A phenylalanine, set among leucines, isoleucines and valines, stands out on the largely helical surface that this binder is modelled to cover. That surface belongs to a BlaI/MecI/CopY family transcriptional regulator from Eubacteriales Family XIII. Incertae Sedis.

Target sequence: MKHLPAAQLEVMLAVWEADEPITRNEIQRKLPDSQWKITTLNTLLNRLTQNGFLNFGHRGKEYVYSPLVTKDEYVAFEGKSILKNLYDNSIKKFVASVCNSSDLTEQEISSLQTLLSKLKEGDTCD

Starting design, a 69-residue minibinder: SEELEEKAEEALLKFIEKLIDAALTFRYRMRRAGSEEEGEEVFEEFKREAERYFREFLEELEEAAEENQ

Co-folded model of the target and the binder:
Amino acid sequence: MKHLPAAQLEVMLAVWEADEPITRNEIQRKLPDSQWKITTLNTLLNRLTQNGFLNFGHRGKEYVYSPLVTKDEYVAFEGKSILKNLYDNSIKKFVASVCNSSDLTEQEISSLQTLLSKLKEGDTCD
Amino acid sequence: SEELEEKAEEALLKFIEKLIDAALTFRYRMRRAGSEEEGEEVFEEFKREAERYFREFLEELEEAAEENQ
Repeated sequence: MKHLPAAQLEVMLAVWEADEPITRNEIQRKLPDSQWKITTLNTLLNRLTQNGFLNFGHRGKEYVYSPLVTKDEYVAFEGKSILKNLYDNSIKKFVASVCNSSDLTEQEISSLQTLLSKLKEGDTCD
Repeated sequence: SEELEEKAEEALLKFIEKLIDAALTFRYRMRRAGSEEEGEEVFEEFKREAERYFREFLEELEEAAEENQ
């Protein structure tokens, strides 16, 4: 499984929100703005299908798309990748990065850092 | 301490997965917010979820540390 570039992730987010097979036009309507040309969307759908993220079929005369990779499966993949990077980078920086909006209070951040420091001490082991 | 490390890694992975799921939901809803007010509501919901997941994570770490005494 691969990390999704931003444009492909936007398409998958729209598909995952549908909870059922969805047409290209329905996907386009779920995208956050109208600057997505239909040819660009077709290219992204083709890549996601080739990479095993989407399956497509027919409902009558229309093509419909469904996820081959669920949102939960993608989240698990990203979680393992992020956990691996934690051992390569500061846990503080990771927590700040994941919470991106940086609206965790300093107290909340400090509590997390304290507990992760206790884990680090156990990990380094005596 | 091997048991503590294993339980702590499991708790951390669970927390990371919940945060990523909440962040993806936040990204989706924020990009579709039609007003500043709606955007603030989306952001506040994300913050409440992140705080709840963090408290659950802290509780799991404390339980793991106590069991390993």

All the structures and binding outcomes here come from computation, and none has been measured.

The binder's first helix runs along the site, with its Leu12, Leu13, Ile16 and Ile20 against the target's helical stretch from Val75 to Leu86. Farther along, it forms salt bridges with target Lys71 and Glu10. The second helix reaches target Leu112, Leu115 and Leu119. Each mutant is made from the working design, the best so far, and compared with it. Mutations are always in the binder.

## Mutant 1: position 3

Glu3→Arg leaves computed binding about where it was. This position, at the start of the first helix, has no lasting contact with the target as either residue, which probably explains why even a charge reversal passes unnoticed. Glu3 stays.

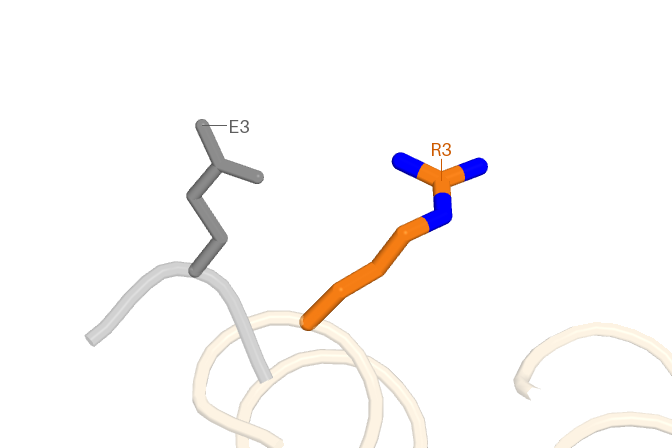
Glu3→Arg, with the old side chain gray and the new one orange; target residues, blue in close-ups, are too distant to appear here. Only one of the repeated predictions is pictured each time, with dashes for its possible hydrogen bonds; the discussion ignores those that don't recur across predictions.

## Mutant 2: positions 13 and 57

Leu13→Ile + Phe57→Met is predicted to weaken binding and is dropped. Binder Leu13 lies against target Gly79, Lys80 and Leu83, while Phe57, on the binder's second helix, has no consistent target partner. The mutant cannot be placed reliably, so its contacts are unknown. Isoleucine branches closer to the backbone and may fit less well, or the binder may miss the aromatic ring.

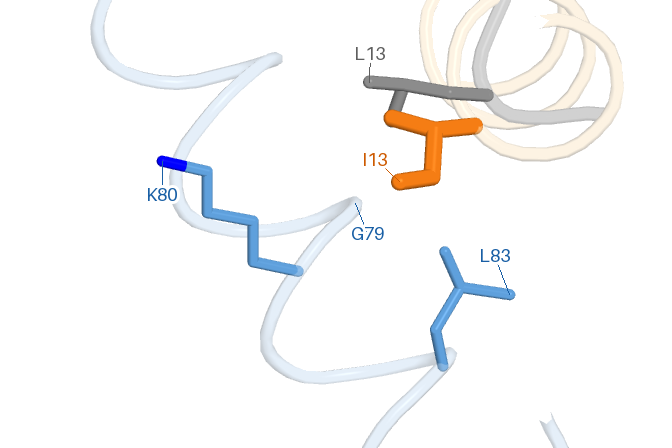
Leu13→Ile beside target Gly79, Lys80 and Leu83.

## Mutant 3: position 20

With Ile20→Val, computed binding goes up. In the middle of the first helix, isoleucine touches target Val75, Glu78 and Ile82; valine, a carbon shorter, keeps Val75 and Glu78 but no longer reaches Ile82. Losing a contact need not be a cost: the smaller hydrophobic side chain may let the helices settle together more comfortably. Val20 enters the working design.

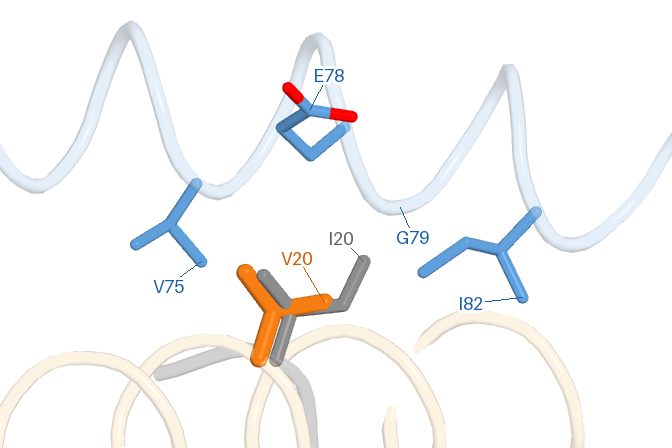
Ile20→Val with target Val75, Glu78, Gly79 and Ile82.

## Mutant 4: position 57

Phe57→Ser scores below the working design. Neither side chain holds a contact with the target, yet the binder shifts its position. Direct contacts therefore do not explain the loss. Possibly the large ring supports the packing of the binder's own helices, which a small polar serine could not do. Phe57 is retained.

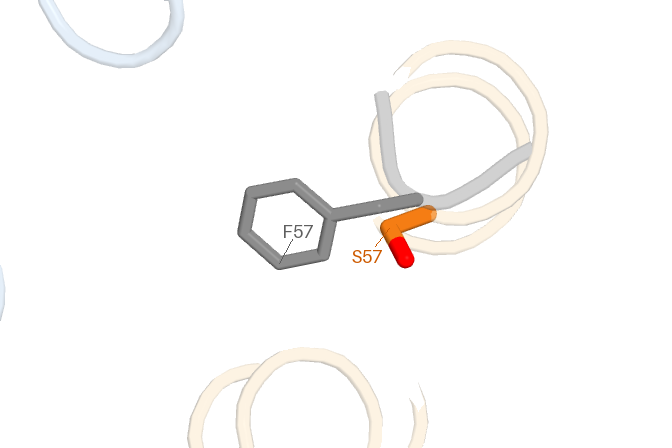
Phe57→Ser, with the old binder laid onto the new pose and no target residue near enough to draw.

## Mutant 5: positions 13 and 15

The predicted effect of Leu13→Met + Phe15→Glu is negative. Binder Leu13 now touches target Gly79 and Lys80, and methionine adds target Leu83. Binder Phe15 only grazes target Phe94, and glutamate loses even that. A charge near a hydrophobic patch is a plausible culprit, but the pair does not separate the two effects. Neither mutation is kept.

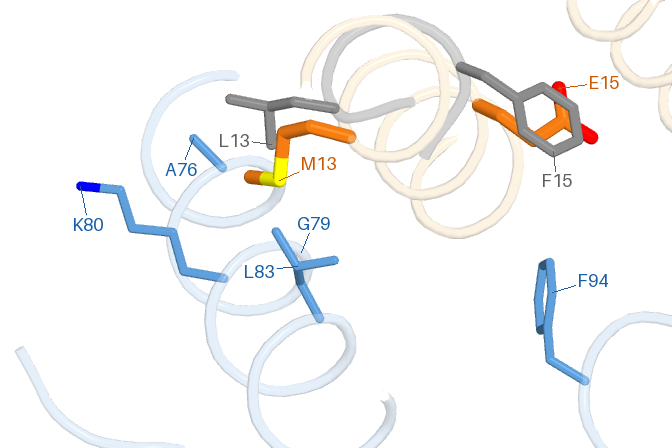
Leu13→Met + Phe15→Glu with target Ala76, Gly79, Lys80, Leu83 and Phe94.

## Mutant 6: position 57

Phe57→Glu is expected to hurt and is set aside. The phenylalanine has no stable target contact to lose, but with glutamate the binder's placement becomes uncertain. Together with the serine result, this suggests that the position needs hydrophobic bulk, perhaps to hold the binder in shape.

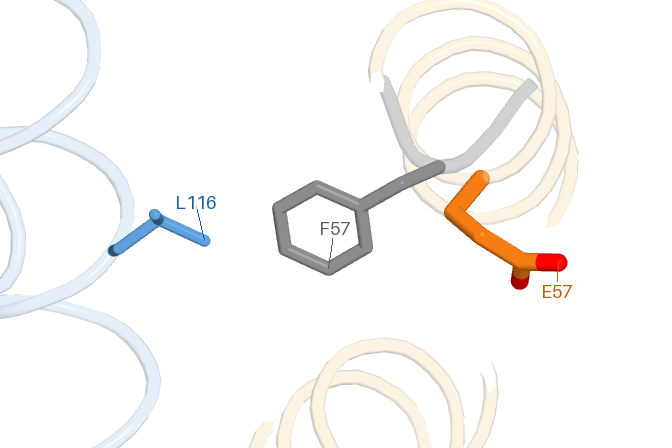
Phe57→Glu near target Leu116, with the mutant laid onto the earlier design's pose.

## Mutant 7: position 15

Phe15→Tyr is predicted to strengthen binding greatly. Where phenylalanine only brushes target Phe94, tyrosine rests against it, and binder Glu9 gains a contact with target Ile91. The only added group is a hydroxyl, and no hydrogen bond from it to the target is seen. The gain may instead come from better seating of the ring and the surrounding first helix. Tyr15 joins Val20 in the working design.

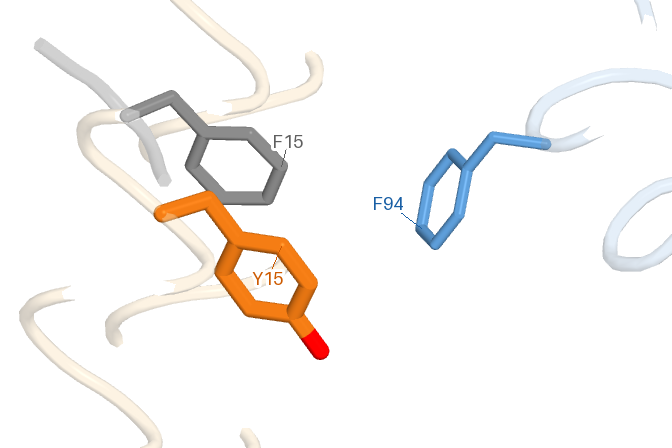
Phe15→Tyr next to target Phe94.

## Mutant 8: positions 24 and 54

Leu24→Lys + Phe54→Ala sends computed binding sharply down. Leu24, on the binder's first helix, meets target Leu9, Leu13 and Lys71; Phe54, on its second, now covers target Val98 and Leu104. The mutant has no dependable arrangement on the target. One mutation brings a positive charge toward leucines and another lysine, and the other removes a large hydrophobic surface. Either could be responsible, and both are discarded.

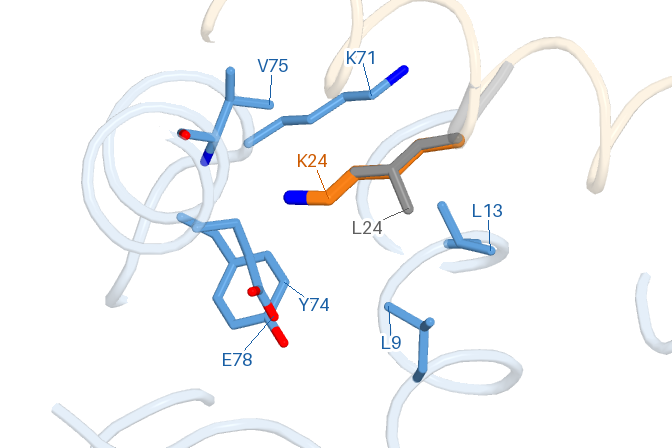
Leu24→Lys laid onto the earlier design's pose, with target residues including Leu9, Leu13 and Lys71.

## Mutant 9: positions 20 and 55

Val20→Arg + Arg55→Asn scores far below the working design and is not kept. Binder Val20 sits against target Val75, and binder Arg55 forms a salt bridge with target Glu108. The mutant's complex is too uncertain to read. A long, charged arginine may crowd a spot where valine outscores even isoleucine, while neutral asparagine cannot form a salt bridge. Their shares of the loss are unknown.

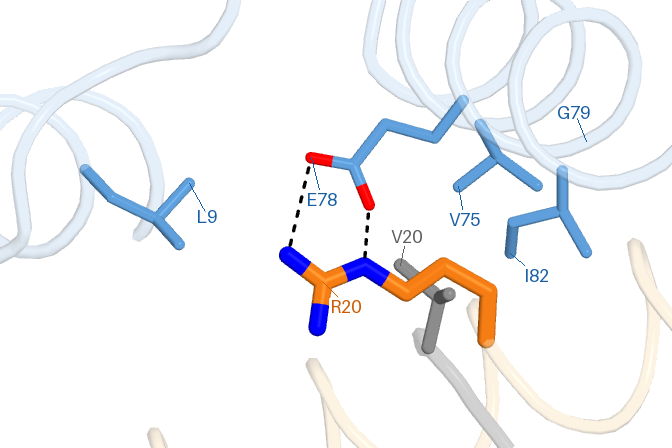
Val20→Arg with target Leu9, Val75, Glu78, Gly79 and Ile82.

## Mutant 10: position 65

For Ala65→Ile, the predicted effect is neutral. Near the end of the second helix, alanine touches target Lys118 and hydrogen-bonds to it through the backbone. Isoleucine spreads over target Thr114, Leu115 and Lys118, but the hydrogen bond disappears. The extra packing may simply offset that loss. Ala65 remains.

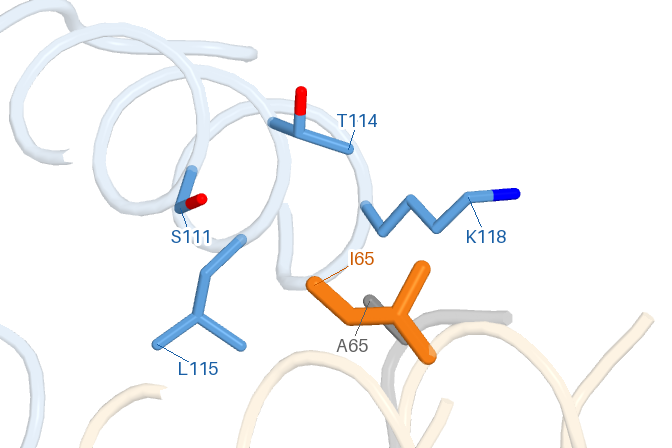
Ala65→Ile beside target Ser111, Thr114, Leu115 and Lys118.

## Mutant 11: positions 17 and 43

Glu17→Ile + Phe43→Leu is expected to help. Binder position 17 touches target Ala76 before and after, and a nonpolar isoleucine may suit that methyl group better than a charged glutamate. Position 43, on the second helix, now has no persistent target contact as either residue. Elsewhere, packing is lost between binder Leu24 and target Lys71, and between binder Arg27 and target Leu13. Neither mutation can be credited alone, and both pass into the working design.

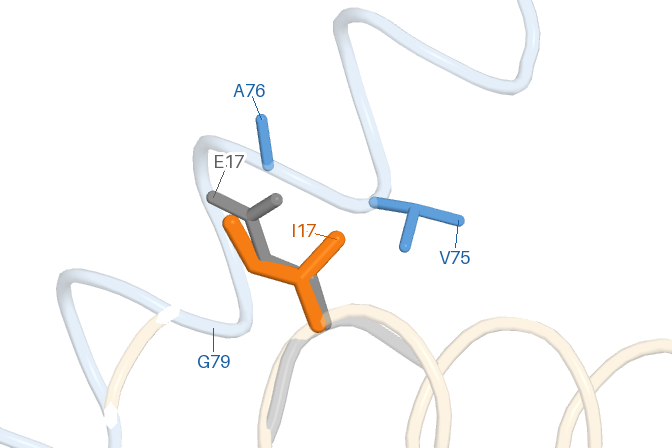
Glu17→Ile with target Val75, Ala76 and Gly79.

## Mutant 12: position 24

Leu24→Phe scores about level with the working design. By now the leucine only skims target Leu9, Leu13, Lys71, Tyr74 and Val75. The larger ring makes fuller contact with all of these except Lys71. There seems to be room for it, but the contacts do not explain why filling that room brings no predicted gain. Leu24 stays.

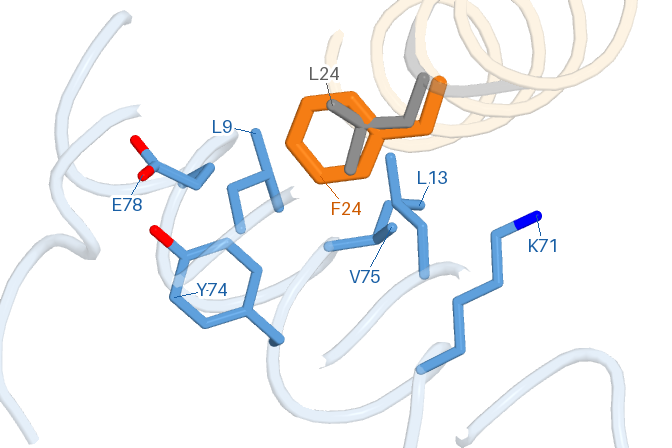
Leu24→Phe among target Leu9, Leu13, Lys71, Tyr74, Val75 and Glu78.

## Mutant 13: position 10

After Glu10→Asp, computed binding is essentially unchanged. This position on the binder's first helix keeps its negative charge and engages the target in neither form, so shortening it probably disturbs little. The mutation is not carried forward.

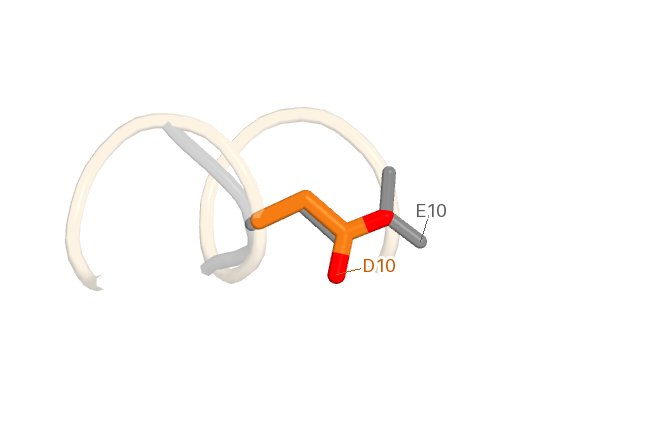
Glu10→Asp in the binder, with no target residue close enough to show.

## Mutant 14: position 65

Ala65→Ile, now in a design carrying Ile17 and Leu43, is again expected to make little difference. The same exchange occurs: the backbone hydrogen bond to target Lys118 goes, and packing extends from that lysine to target Thr114 and Leu115. Agreement in both backgrounds suggests that extra bulk here offers little, and alanine is kept.

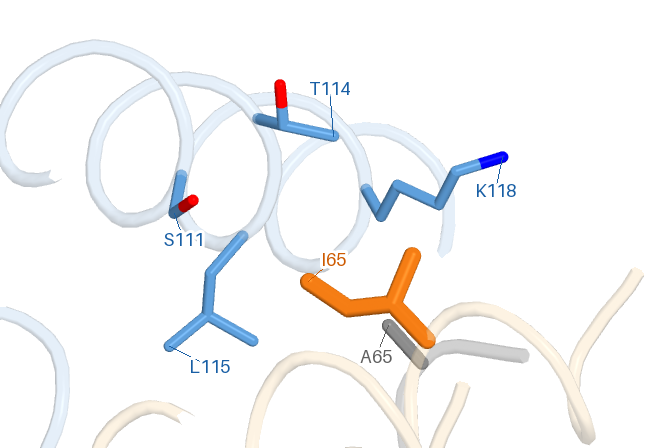
Ala65→Ile with target Ser111, Thr114, Leu115 and Lys118.

## Mutant 15: position 54

Phe54→Ala is predicted to weaken binding severely. The ring lies across target Val98, Leu104 and Glu108, none of which alanine holds. Distant packing goes too, between binder Glu5 and target Leu119 and between binder Ala65 and target Lys118, suggesting that the ring anchors more than its own patch. This mutation could account for the fall in mutant 8, though that does not show Lys24 to be harmless. Phe54 stays.

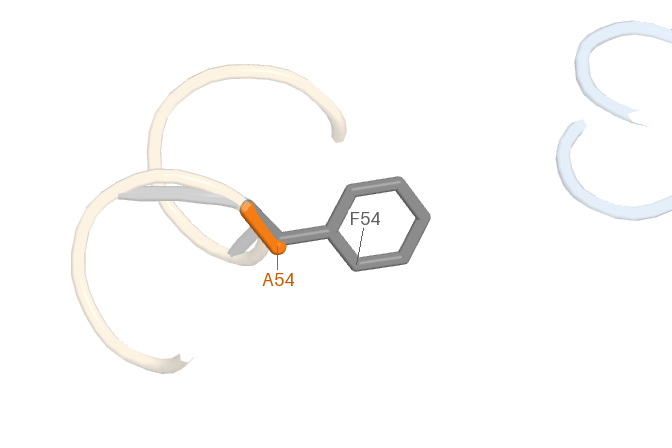
Phe54→Ala, with the old binder laid onto the new pose and no target residue in drawing range.

## Mutant 16: positions 15 and 61

The predicted effect of Tyr15→Phe + Leu61→Tyr is strongly negative. Binder position 15 loses target Phe94, position 61 loses target Leu115, and the binder moves. Its Leu4 leaves target Leu115, Lys118 and Leu119, while its Ile17 and Leu24 pick up target Val75 and Lys71, respectively. Undoing the change from mutant 7 probably contributes, and tyrosine may be too bulky or polar at position 61, but it is not tested alone. Both mutations are dropped.

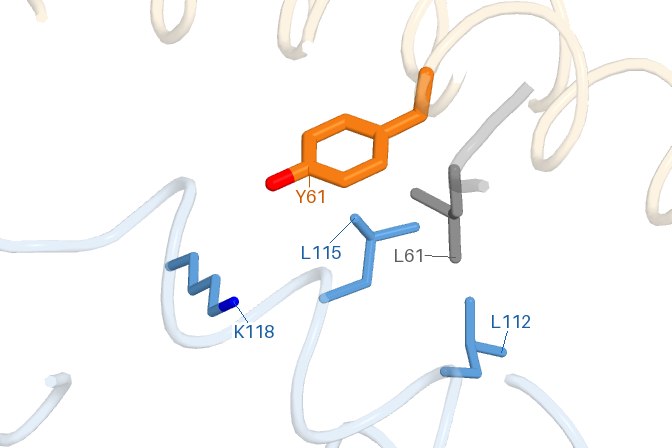
Leu61→Tyr near target Leu112, Leu115 and Lys118.

## Mutant 17: position 27

Arg27→Gln leaves computed binding roughly steady. Arginine, late in the first helix, touches target Leu9 and forms a salt bridge with target Glu10. Glutamine hydrogen-bonds to the same glutamate and leans on target Leu13. A neutral polar partner seems sufficient, perhaps because binder Arg31 already offers that glutamate a positive charge. Arg27 is retained.

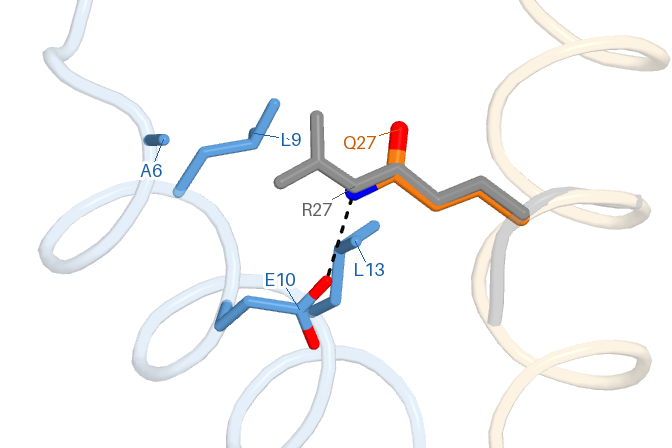
Arg27→Gln with target Ala6, Leu9, Glu10 and Leu13.

## The resulting design and what the target wants

The best design overall is mutant 11, which carries Phe15→Tyr + Glu17→Ile + Ile20→Val + Phe43→Leu. It scores far above the starting design, and its interface is predicted with confidence.

Final sequence: SEELEEKAEEALLKYIIKLVDAALTFRYRMRRAGSEEEGEEVLEEFKREAERYFREFLEELEEAAEENQ

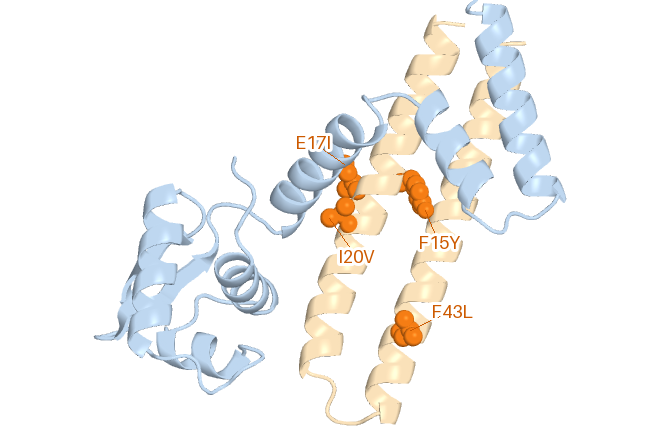
The whole final complex, with the target pale blue, the binder pale orange and the side chains that differ from the start as orange spheres.

The predictions favor a long hydrophobic face with carefully sized side chains. On the binder's first helix, that means tyrosine at position 15 against target Phe94 and a compact valine at 20 against target Val75. Isoleucine at 17, over target Ala76, is favored in combination with binder Leu43. Binder Leu12, Leu13 and Ile16 complete the modelled face around target Leu83, though none is tested alone.

On the second helix, the predictions favor keeping the large ring of Phe54 over target Val98 and Leu104. They also favor binder Phe57, which in the final complex does reach the target, at Ile91 and Phe94. Binder Leu61 against target Leu115 has weaker support, since it is changed only as part of a pair.

At the polar end, binder Asp21 and Thr25 meet target Lys71, and binder Arg27 and Arg31 meet target Glu10, with glutamine scoring about as well at 27. Larger hydrophobic residues at binder positions 24 and 65 add contact without improving computed binding. The predictions argue against cutting position 54 down to alanine or putting serine or glutamate at 57, and, less certainly because the evidence comes from paired mutations, against charged side chains at 15, 20 and 24.